# Editing an antibody against the SH2 domain of worm ABL-1

The target was the SH2 domain of tyrosine-protein kinase abl-1 from Caenorhabditis elegans: WYHGKISRSDSEAILGSGITGSFLVRESETSIGQYTISVRHDGRVFHYRINVDNTEKMFITQEVKFRTLGELVHHHSVHADGLICLLMYPA

The starting binder was an antibody Fv, a pair of heavy and light variable domains: VH: QVQLQQSGPRLVRPSQTLSLTCAISGDSVSNLNVVWNWIRQSPSRGLEWLGYTMIFLRVRNDYAVSVKSRITVNPDTSRNQFTLQLNSVTPEDTALYYCARVGNGNALDYWGQGTLVTVSS VL: QSALTQPASVSGSPGQSITISCTGTSSDVRLIILLSWYQQHPDKAPKVLLYYATRRASGVSSRFSGSKSGNTASLTISGLQAEDQADYHCSSVLIFYRRVFGGGTKLTVL

Computed backbone of the complex, before any changes:
Amino acid sequence: WYHGKISRSDSEAILGSGITGSFLVRESETSIGQYTISVRHDGRVFHYRINVDNTEKMFITQEVKFRTLGELVHHHSVHADGLICLLMYPA
Amino acid sequence: QVQLQQSGPRLVRPSQTLSLTCAISGDSVSNLNVVWNWIRQSPSRGLEWLGYTMIFLRVRNDYAVSVKSRITVNPDTSRNQFTLQLNSVTPEDTALYYCARVGNGNALDYWGQGTLVTVSS
Amino acid sequence: QSALTQPASVSGSPGQSITISCTGTSSDVRLIILLSWYQQHPDKAPKVLLYYATRRASGVSSRFSGSKSGNTASLTISGLQAEDQADYHCSSVLIFYRRVFGGGTKLTVL
């Protein structure tokens, strides 16, 4: 599910045959060091910035923060918490 | 460094079950970032993907259509390994079997040493 | 039939450049986006050369390069050397980790 630096358009092509809940994490090509979740829901791909605070904790919402991408992905696989759907099917 | 060490029998009789093991060092079979694969190679079919296992929320598996009715791939977290079981083998299952890891870019970045399995009476 | 098609063999002389093609049998652009290249010497496991069609794996010589256009990915080996004689495989992913391989290409260094 982690794809490194791939474009938004490539992420949409990769998820193009997926079902709702199909997702990947990528590094933004335009914002160095920024990560993005791309997730398919009802035939569309949605893109969410993964925020990083001054202690290097990662989050989608301020209420729940994680030390690693793996922990963030695991949490959002059971709680949507700001995403359109759960991260169900790694791509 | 990641290493994949294969073990298992080299001769299997027709109709029996082929069982192979891939022991992992330098990584964990429960690493949610990677996918663990079995691949075989023969002169007539070249490289042939057989199936995978990964642990993401739960154990996830999928298999090539050609073997789906006969194959099982299982992780073993306690021994840090994963296994291949192929039931009801025939001489057409004679091949060089590899385990391999999928990492960055969906690339097979680490491979086992290979196990030549012969199916004959 | 494999979803990826490679020539059965190619040959070249030392110092030359050669190119090996890998063509998808469908118009699925994911086959080329997620395409990887492998080198396999006799009696050895394959070793990854390129991923995402064009990106070199760590430790791979810059003599190996990749390109893609439409439904075809290409591996180019420049400055051909005797140790480049091997089998070369392309591989990609269909639906969620279902993997396919090309038929392989035997490179002979003359």

Antibody residues carry the prefix H: for the heavy chain or L: for the light chain, and residues without a prefix belong to the target. Numbering is sequential along each chain and follows no antibody scheme. All structures and outcomes here are computed, so they are plausible estimates rather than measurements.

The site lay where the two ends of the domain met, bringing Trp1 near Pro90 and Ala91. On one side were the loop from His3 to Ile6 and a helix carrying Asp10, Ala13 and Ile14, followed by Ser17. On the other was a helix bearing Val73, His74 and Ser77. The light chain covered the first side, the heavy chain reached the second, and both touched the ends in between.

Each mutant was compared with the baseline, meaning the best design up to that point.

## 1. L:valine 29 to phenylalanine

Changing L:valine 29 to phenylalanine in CDR-L1 ranked lower than the starting design, so valine stayed. L:Val29 had only grazed Ala13 on the target's first helix. A larger side chain can sometimes close such a gap, but this mutant could not be placed reliably on the target. The ring may have been too bulky for that part of the loop.

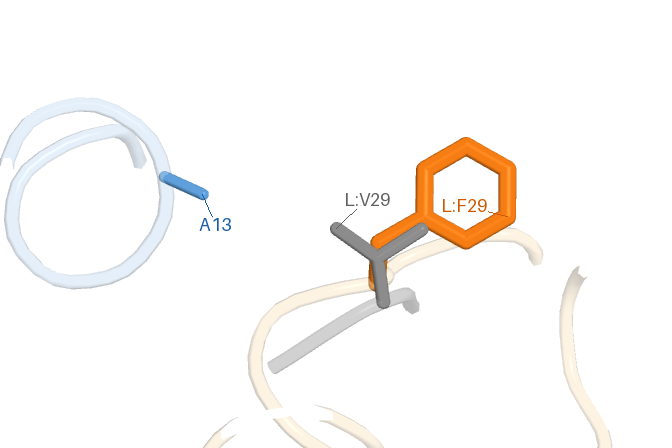
L:valine 29 to phenylalanine, with the old side chain in gray, the new one in orange and the target's Ala13 in blue. The close-ups each come from a single predicted structure, whose polar contacts are dashed; the text counts only contacts that most of the models share.

## 2. L:tyrosine 52 to arginine

The edit of L:tyrosine 52 to arginine, in CDR-L2, was predicted to weaken binding and was dropped. The tyrosine had rested against His3 and Ile6 while hydrogen bonding to the side chain and backbone of His3. With arginine, no dependable bound structure emerged. Arginine can donate hydrogen bonds, but its flexible, charged side chain was probably a poor substitute for a ring holding a hydroxyl in place.

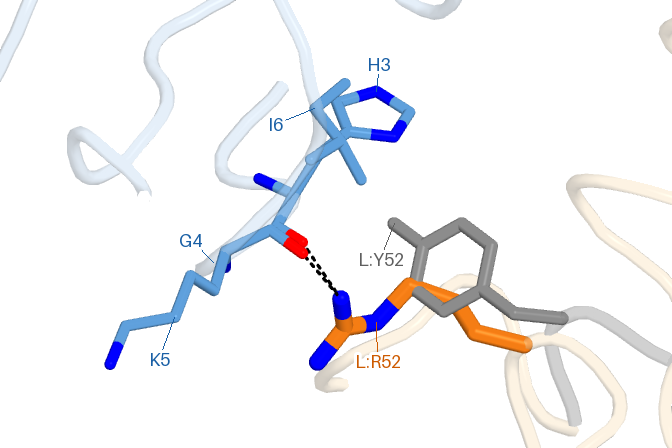
L:tyrosine 52 to arginine, beside the target's His3, Gly4, Lys5 and Ile6.

## 3. L:tyrosine 52 to tryptophan

Changing L:tyrosine 52 to tryptophan also ranked worse, and tyrosine was retained. The binding geometry was again uncertain. Tryptophan is aromatic, but it is larger and lacks the hydroxyl. Together, the two mutants suggested that the surface at His3 and Ile6 suited tyrosine's particular combination of shape and hydrogen bonding.

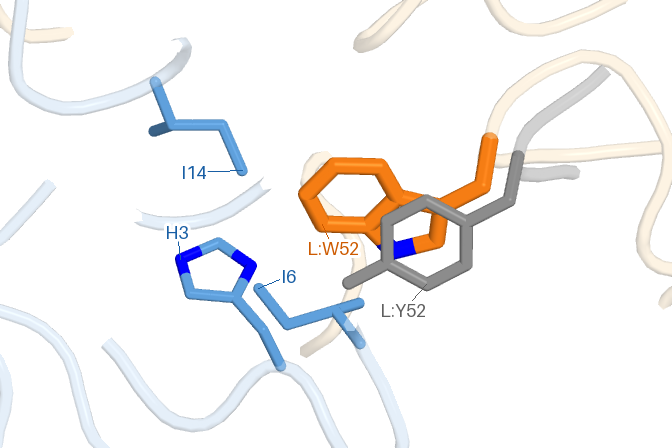
L:tyrosine 52 to tryptophan, with target residues His3, Ile6 and Ile14.

## 4. H:arginine 60 to threonine

In CDR-H2, H:arginine 60 to threonine was inferior by the score and was set aside. The arginine had donated a hydrogen bond to the backbone of Met88, near the end of the domain. The mutant's contacts could not be assigned with confidence, but threonine, although polar, was probably too short to span the same distance.

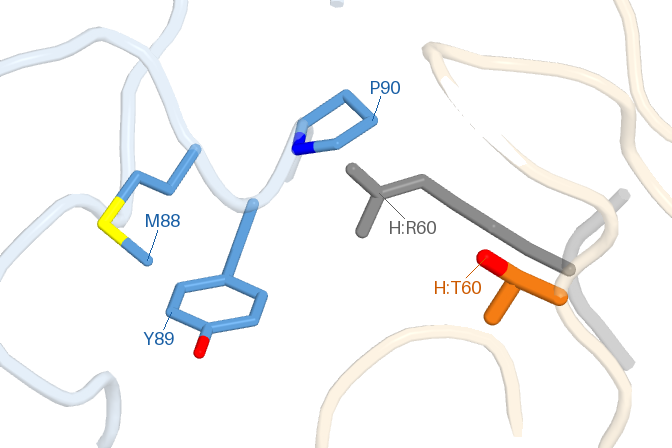
H:arginine 60 to threonine, near the target's Met88, Tyr89 and Pro90.

## 5. H:methionine 54 to valine

Editing H:methionine 54 to valine, in the same loop, ranked lower and left the baseline unchanged. Methionine had leaned on the ring of Pro90, whereas the valine mutant gave no trustworthy complex. Both residues are hydrophobic, so the difference may have been shape: methionine is long and adaptable, while valine branches close to the backbone and has little reach.

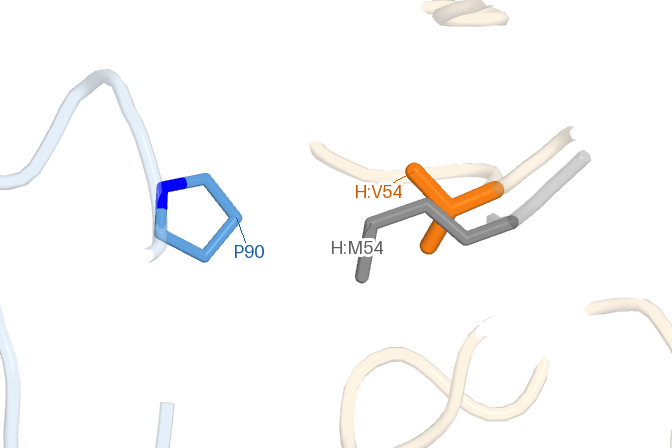
H:methionine 54 to valine, with the target's Pro90.

## 6. L:arginine 30 to phenylalanine

Back in CDR-L1, L:arginine 30 to phenylalanine ranked about level with the baseline and was not adopted. Arginine had lain along Ala13, Ile14 and Ser17, with a hydrogen bond to the serine. Phenylalanine kept only the contact with Ile14. Either the ring made up for what was lost, or the arginine's interactions had been worth little overall.

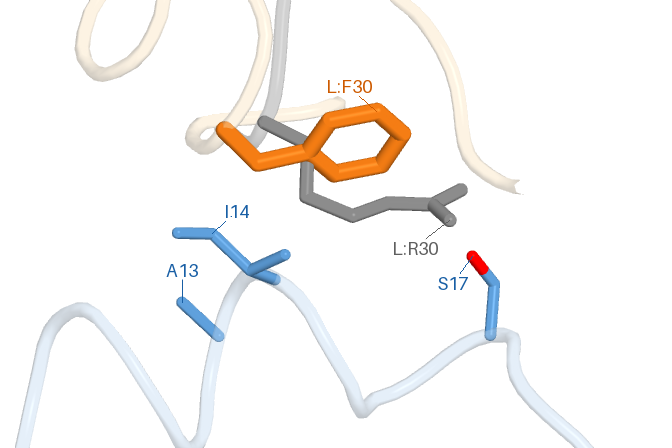
L:arginine 30 to phenylalanine, alongside target residues Ala13, Ile14 and Ser17.

## 7. H:leucine 57 to phenylalanine

Changing H:leucine 57 to phenylalanine in CDR-H2 was predicted to strengthen binding, and this mutant became the baseline. Leucine had touched Ser77, while phenylalanine settled against His74, about a turn earlier on the same helix. A flat aromatic ring can pack broadly against histidine, which plausibly offered more than leucine gained from a small, polar serine.

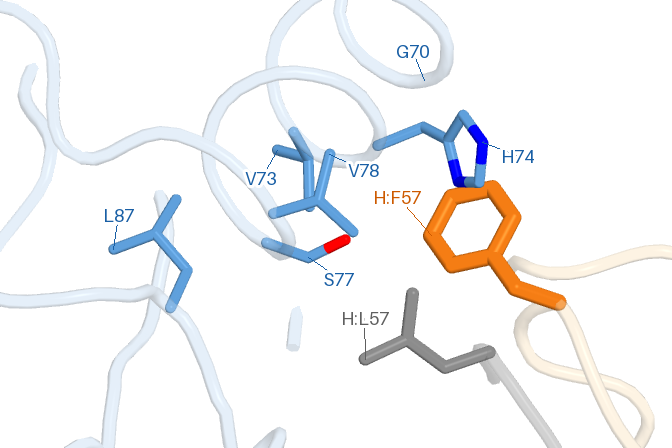
H:leucine 57 to phenylalanine, among target residues including Gly70, Val73, His74 and Ser77.

## 8. L:isoleucine 33 to leucine

The CDR-L1 edit of L:isoleucine 33 to leucine left the ranking essentially unchanged, so isoleucine stayed. Both side chains sat against Asp10 and Ile14, neighbors on one face of the first helix. The two residues share their size and hydrophobic character, and this patch seemed indifferent to where the side chain branched.

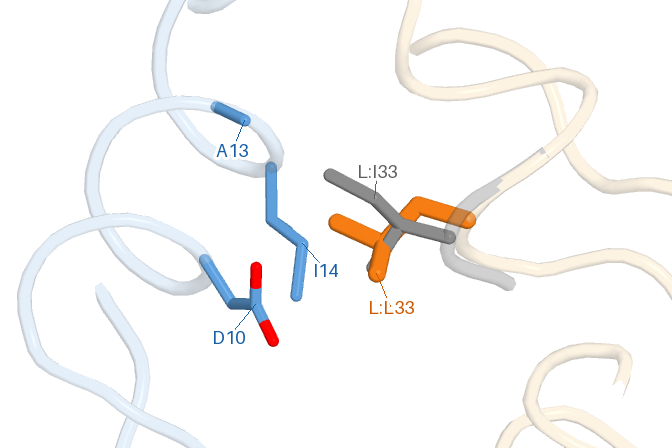
L:isoleucine 33 to leucine, with the target's Asp10, Ala13 and Ile14.

## 9. L:isoleucine 33 to lysine

Changing L:isoleucine 33 to lysine ranked far worse and was discarded. A positive charge might look attractive beside Asp10, but the prediction found no convincing arrangement of the two proteins. Isoleucine and leucine had both also covered the nonpolar Ile14. Partly burying a charge there may have cost much more than any attraction to the aspartate could repay.

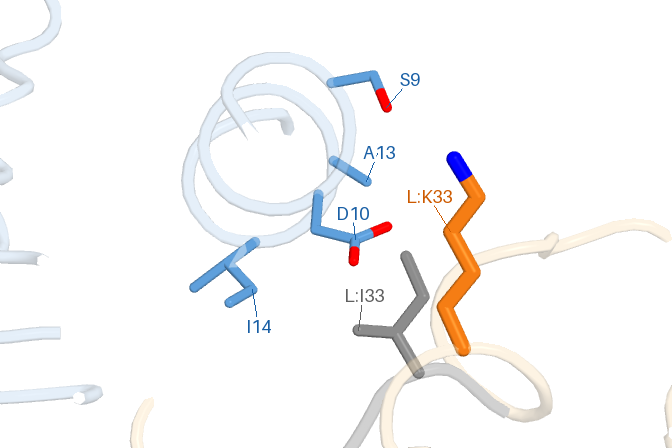
L:isoleucine 33 to lysine, near target residues Ser9, Asp10, Ala13 and Ile14.

## 10. L:arginine 30 to tyrosine

The edit of L:arginine 30 to tyrosine was comparable to the baseline by the score and was not carried forward. In this baseline, arginine touched Ile14 and hydrogen bonded to Ser17. Tyrosine simply rested against Ser17. Arginine, phenylalanine and tyrosine had now ranked alike with different contacts, suggesting that none of those contacts was decisive.

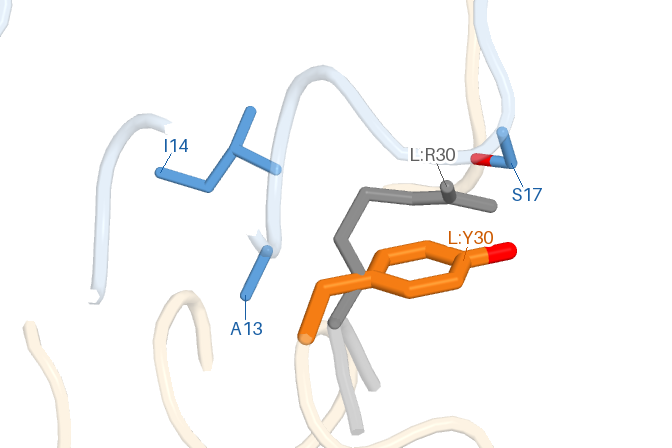
L:arginine 30 to tyrosine, beside the target's Ala13, Ile14 and Ser17.

## 11. H:asparagine 106 to histidine

In CDR-H3, H:asparagine 106 to histidine ranked higher and joined H:Phe57 in the baseline. Asparagine had made only glancing contact with His3. Histidine instead formed a hydrogen bond with the backbone of Ala91, the domain's last residue. Its ring holds a polar nitrogen a little farther out, which may have brought that partner within reach.

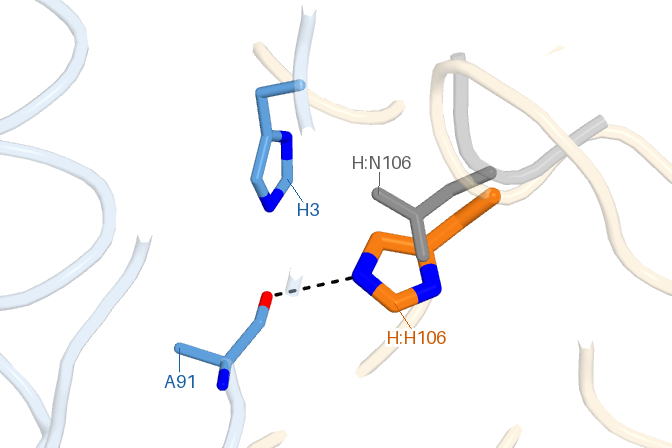
H:asparagine 106 to histidine, with target residues His3 and Ala91.

## 12. L:aspartate 28 to lysine

Changing L:aspartate 28 to lysine in CDR-L1 made no clear difference to the ranking, and aspartate remained. It had just brushed Ser17, and lysine found no lasting partner on the target. Tolerance of a full charge reversal fitted a position at the rim of the interface, probably facing mostly water.

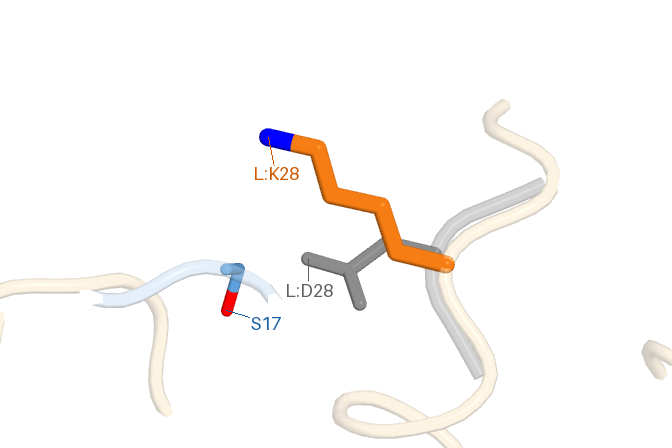
L:aspartate 28 to lysine, with the target's Ser17.

## 13. L:tyrosine 97 to arginine

The CDR-L3 edit of L:tyrosine 97 to arginine was predicted to weaken binding greatly and was dropped. Tyrosine had bridged the two ends of the domain, hydrogen bonding to the backbone of Trp1 while lying against Pro90 and Ala91. The arginine mutant had no well-defined position on the target. A flexible, charged side chain presumably could not reproduce that pairing of nonpolar packing with a precisely placed polar group.

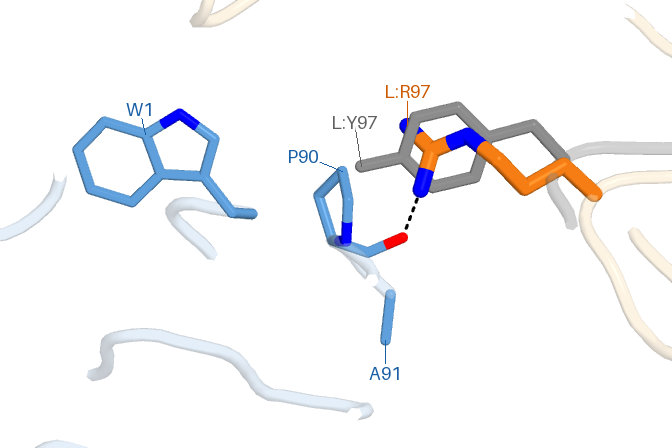
L:tyrosine 97 to arginine, among the target's Trp1, Pro90 and Ala91.

## 14. L:arginine 30 to glycine

Editing L:arginine 30 to glycine was superior by the score, and the glycine entered the baseline. Arginine had most recently rested on Ile14 and hydrogen bonded to its backbone, whereas glycine only skimmed Ala13 and Ile14. Elsewhere, L:Ile95 came into contact with Ser17, and L:Tyr52 lost its hydrogen bond to the backbone of His3.

Glycine's own contacts did not explain the gain. Removing the side chain, or freeing the backbone, may have let the light chain settle differently against the target. That would fit the lack of improvement with phenylalanine and tyrosine, which had only exchanged one bulky group for another.

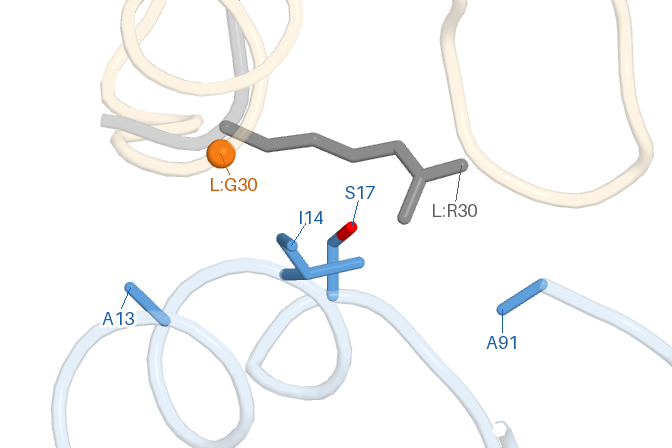
L:arginine 30 to glycine, with target residues Ala13, Ile14, Ser17 and Ala91.

## 15. L:leucine 34 to valine

Changing L:leucine 34 to valine in CDR-L1 ranked lower, so leucine was kept. Both residues touched Ile14. The mutant even added contact between H:His106 and the target's His3, and restored the hydrogen bond from L:Tyr52 to the His3 backbone. These contacts did not account for the decline, although the shorter valine may have fitted less snugly against Ile14.

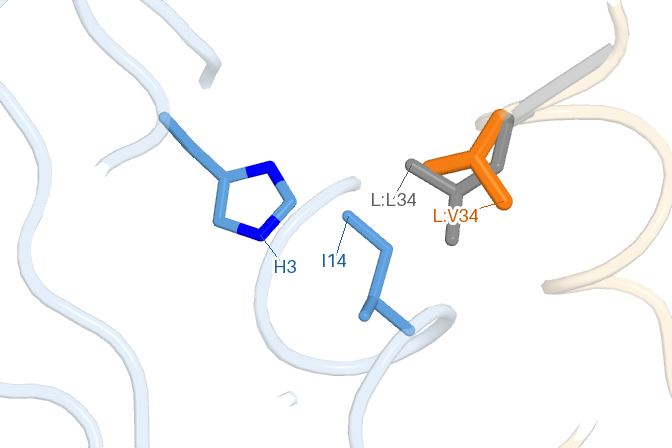
L:leucine 34 to valine, with the target's His3 and Ile14.

## 16. H:phenylalanine 56 to leucine

In CDR-H2, H:phenylalanine 56 to leucine ranked better and was carried forward. Phenylalanine had reached into a hydrophobic cluster of Trp1, Phe23, Val73 and Pro90. Leucine held on to Trp1 and Pro90 but gave up the others, so the contacts offered no direct explanation. Perhaps the rigid ring had been slightly crowded, and leucine preserved the useful packing with less strain.

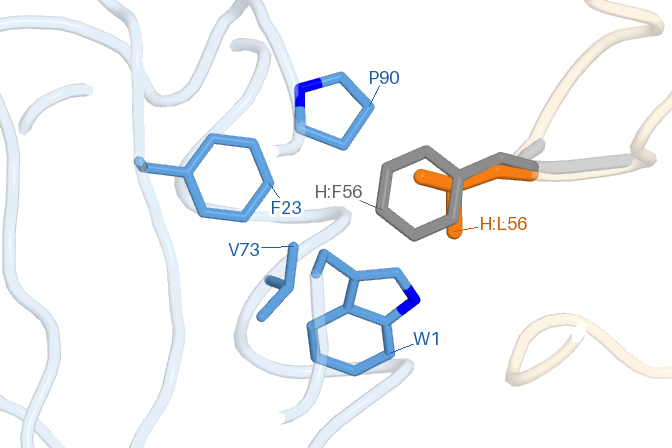
H:phenylalanine 56 to leucine, among target residues Trp1, Phe23, Val73 and Pro90.

## 17. L:tyrosine 97 to leucine

The edit of L:tyrosine 97 to leucine ranked far lower than the baseline, and tyrosine stayed. Leucine still touched Ala91, but lost both the contact with Pro90 and the hydrogen bond to the Trp1 backbone. Neither a polar arginine nor a nonpolar leucine had replaced this tyrosine, suggesting that its ring and hydroxyl worked together.

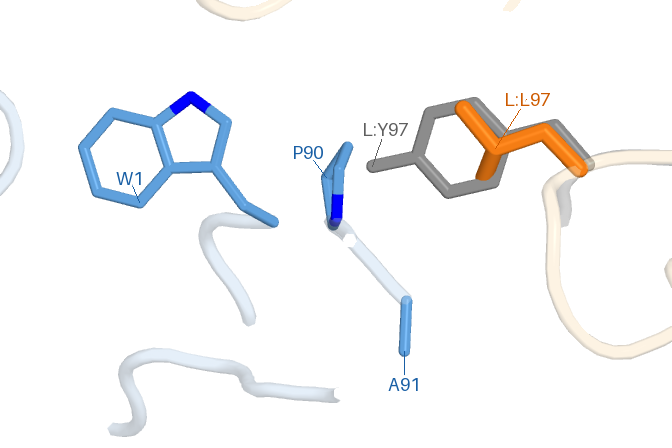
L:tyrosine 97 to leucine, beside the target's Trp1, Pro90 and Ala91.

## 18. H:asparagine 33 to phenylalanine

Changing H:asparagine 33 to phenylalanine in CDR-H1 was predicted to strengthen binding, and the edit was kept. Asparagine had hydrogen bonded to Trp1 in the starting design, but by this stage it made only faint contact with Trp1 and Tyr2. Phenylalanine packed against both. These aromatic residues probably gained more from a broad nonpolar neighbor than from a small, loosely engaged amide.

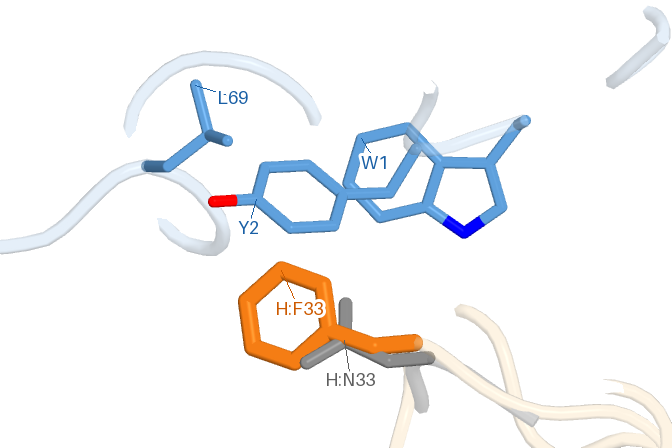
H:asparagine 33 to phenylalanine, near target residues Trp1, Tyr2 and Leu69.

## The final design

The last mutant was the best of the series: VH: QVQLQQSGPRLVRPSQTLSLTCAISGDSVSNLFVVWNWIRQSPSRGLEWLGYTMILFRVRNDYAVSVKSRITVNPDTSRNQFTLQLNSVTPEDTALYYCARVGNGHALDYWGQGTLVTVSS VL: QSALTQPASVSGSPGQSITISCTGTSSDVGLIILLSWYQQHPDKAPKVLLYYATRRASGVSSRFSGSKSGNTASLTISGLQAEDQADYHCSSVLIFYRRVFGGGTKLTVL

It differed from the start by H:Phe33, H:Leu56, H:Phe57, H:His106 and L:Gly30. It ranked far higher than the starting design, and its interface was predicted with confidence.

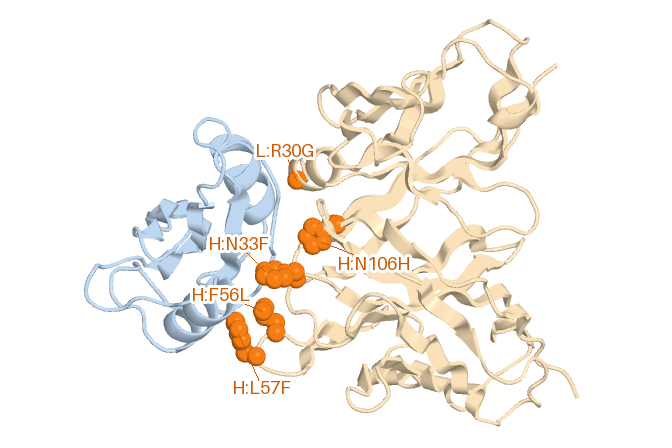
The whole final complex, with the target in pale blue, the binder in pale orange and the side chains that differ from the start as orange spheres.

## What this target wants from a binder

At the center of the site, the predictions favored tyrosine at L:97, linking the Trp1 backbone to Pro90 and Ala91. Around it they favored hydrophobic side chains matched to the space available: H:Leu32 and H:Phe33 against Trp1, H:Leu56 against Trp1 and Pro90, and H:Phe57 along Gly70, Val73 and His74. An aromatic ring ranked higher than leucine at H:57, while the reverse held next door at H:56.

Polar side chains were favored where they could reach the target's backbone. In the final model, H:Arg60 bonded to Met88, H:Asn104 to Gly4 and L:Arg55 to Lys5, although the last two were never varied. L:Tyr52 bonded to the His3 side chain and the Gly4 backbone while covering Ile6. Histidine was preferred to asparagine at H:106, and methionine to valine at H:54, though neither was among the final model's main contacts.

Along the first helix, the predictions favored medium-sized aliphatic residues over Ile14: isoleucine or leucine at L:33, and leucine at L:34. Nearby they preferred less bulk, with valine at L:29 and glycine at L:30. Asp10 found a salt bridge partner in the unedited framework residue L:Lys68, and L:Ile95 and L:Phe96 covered the loop from Ser17 to Ile19.

The predictions argued most strongly against replacing L:Tyr97 or putting lysine at L:33. They also disfavored arginine or tryptophan at L:52, phenylalanine at L:29, and the shorter side chains tried at H:54, H:60 and L:34.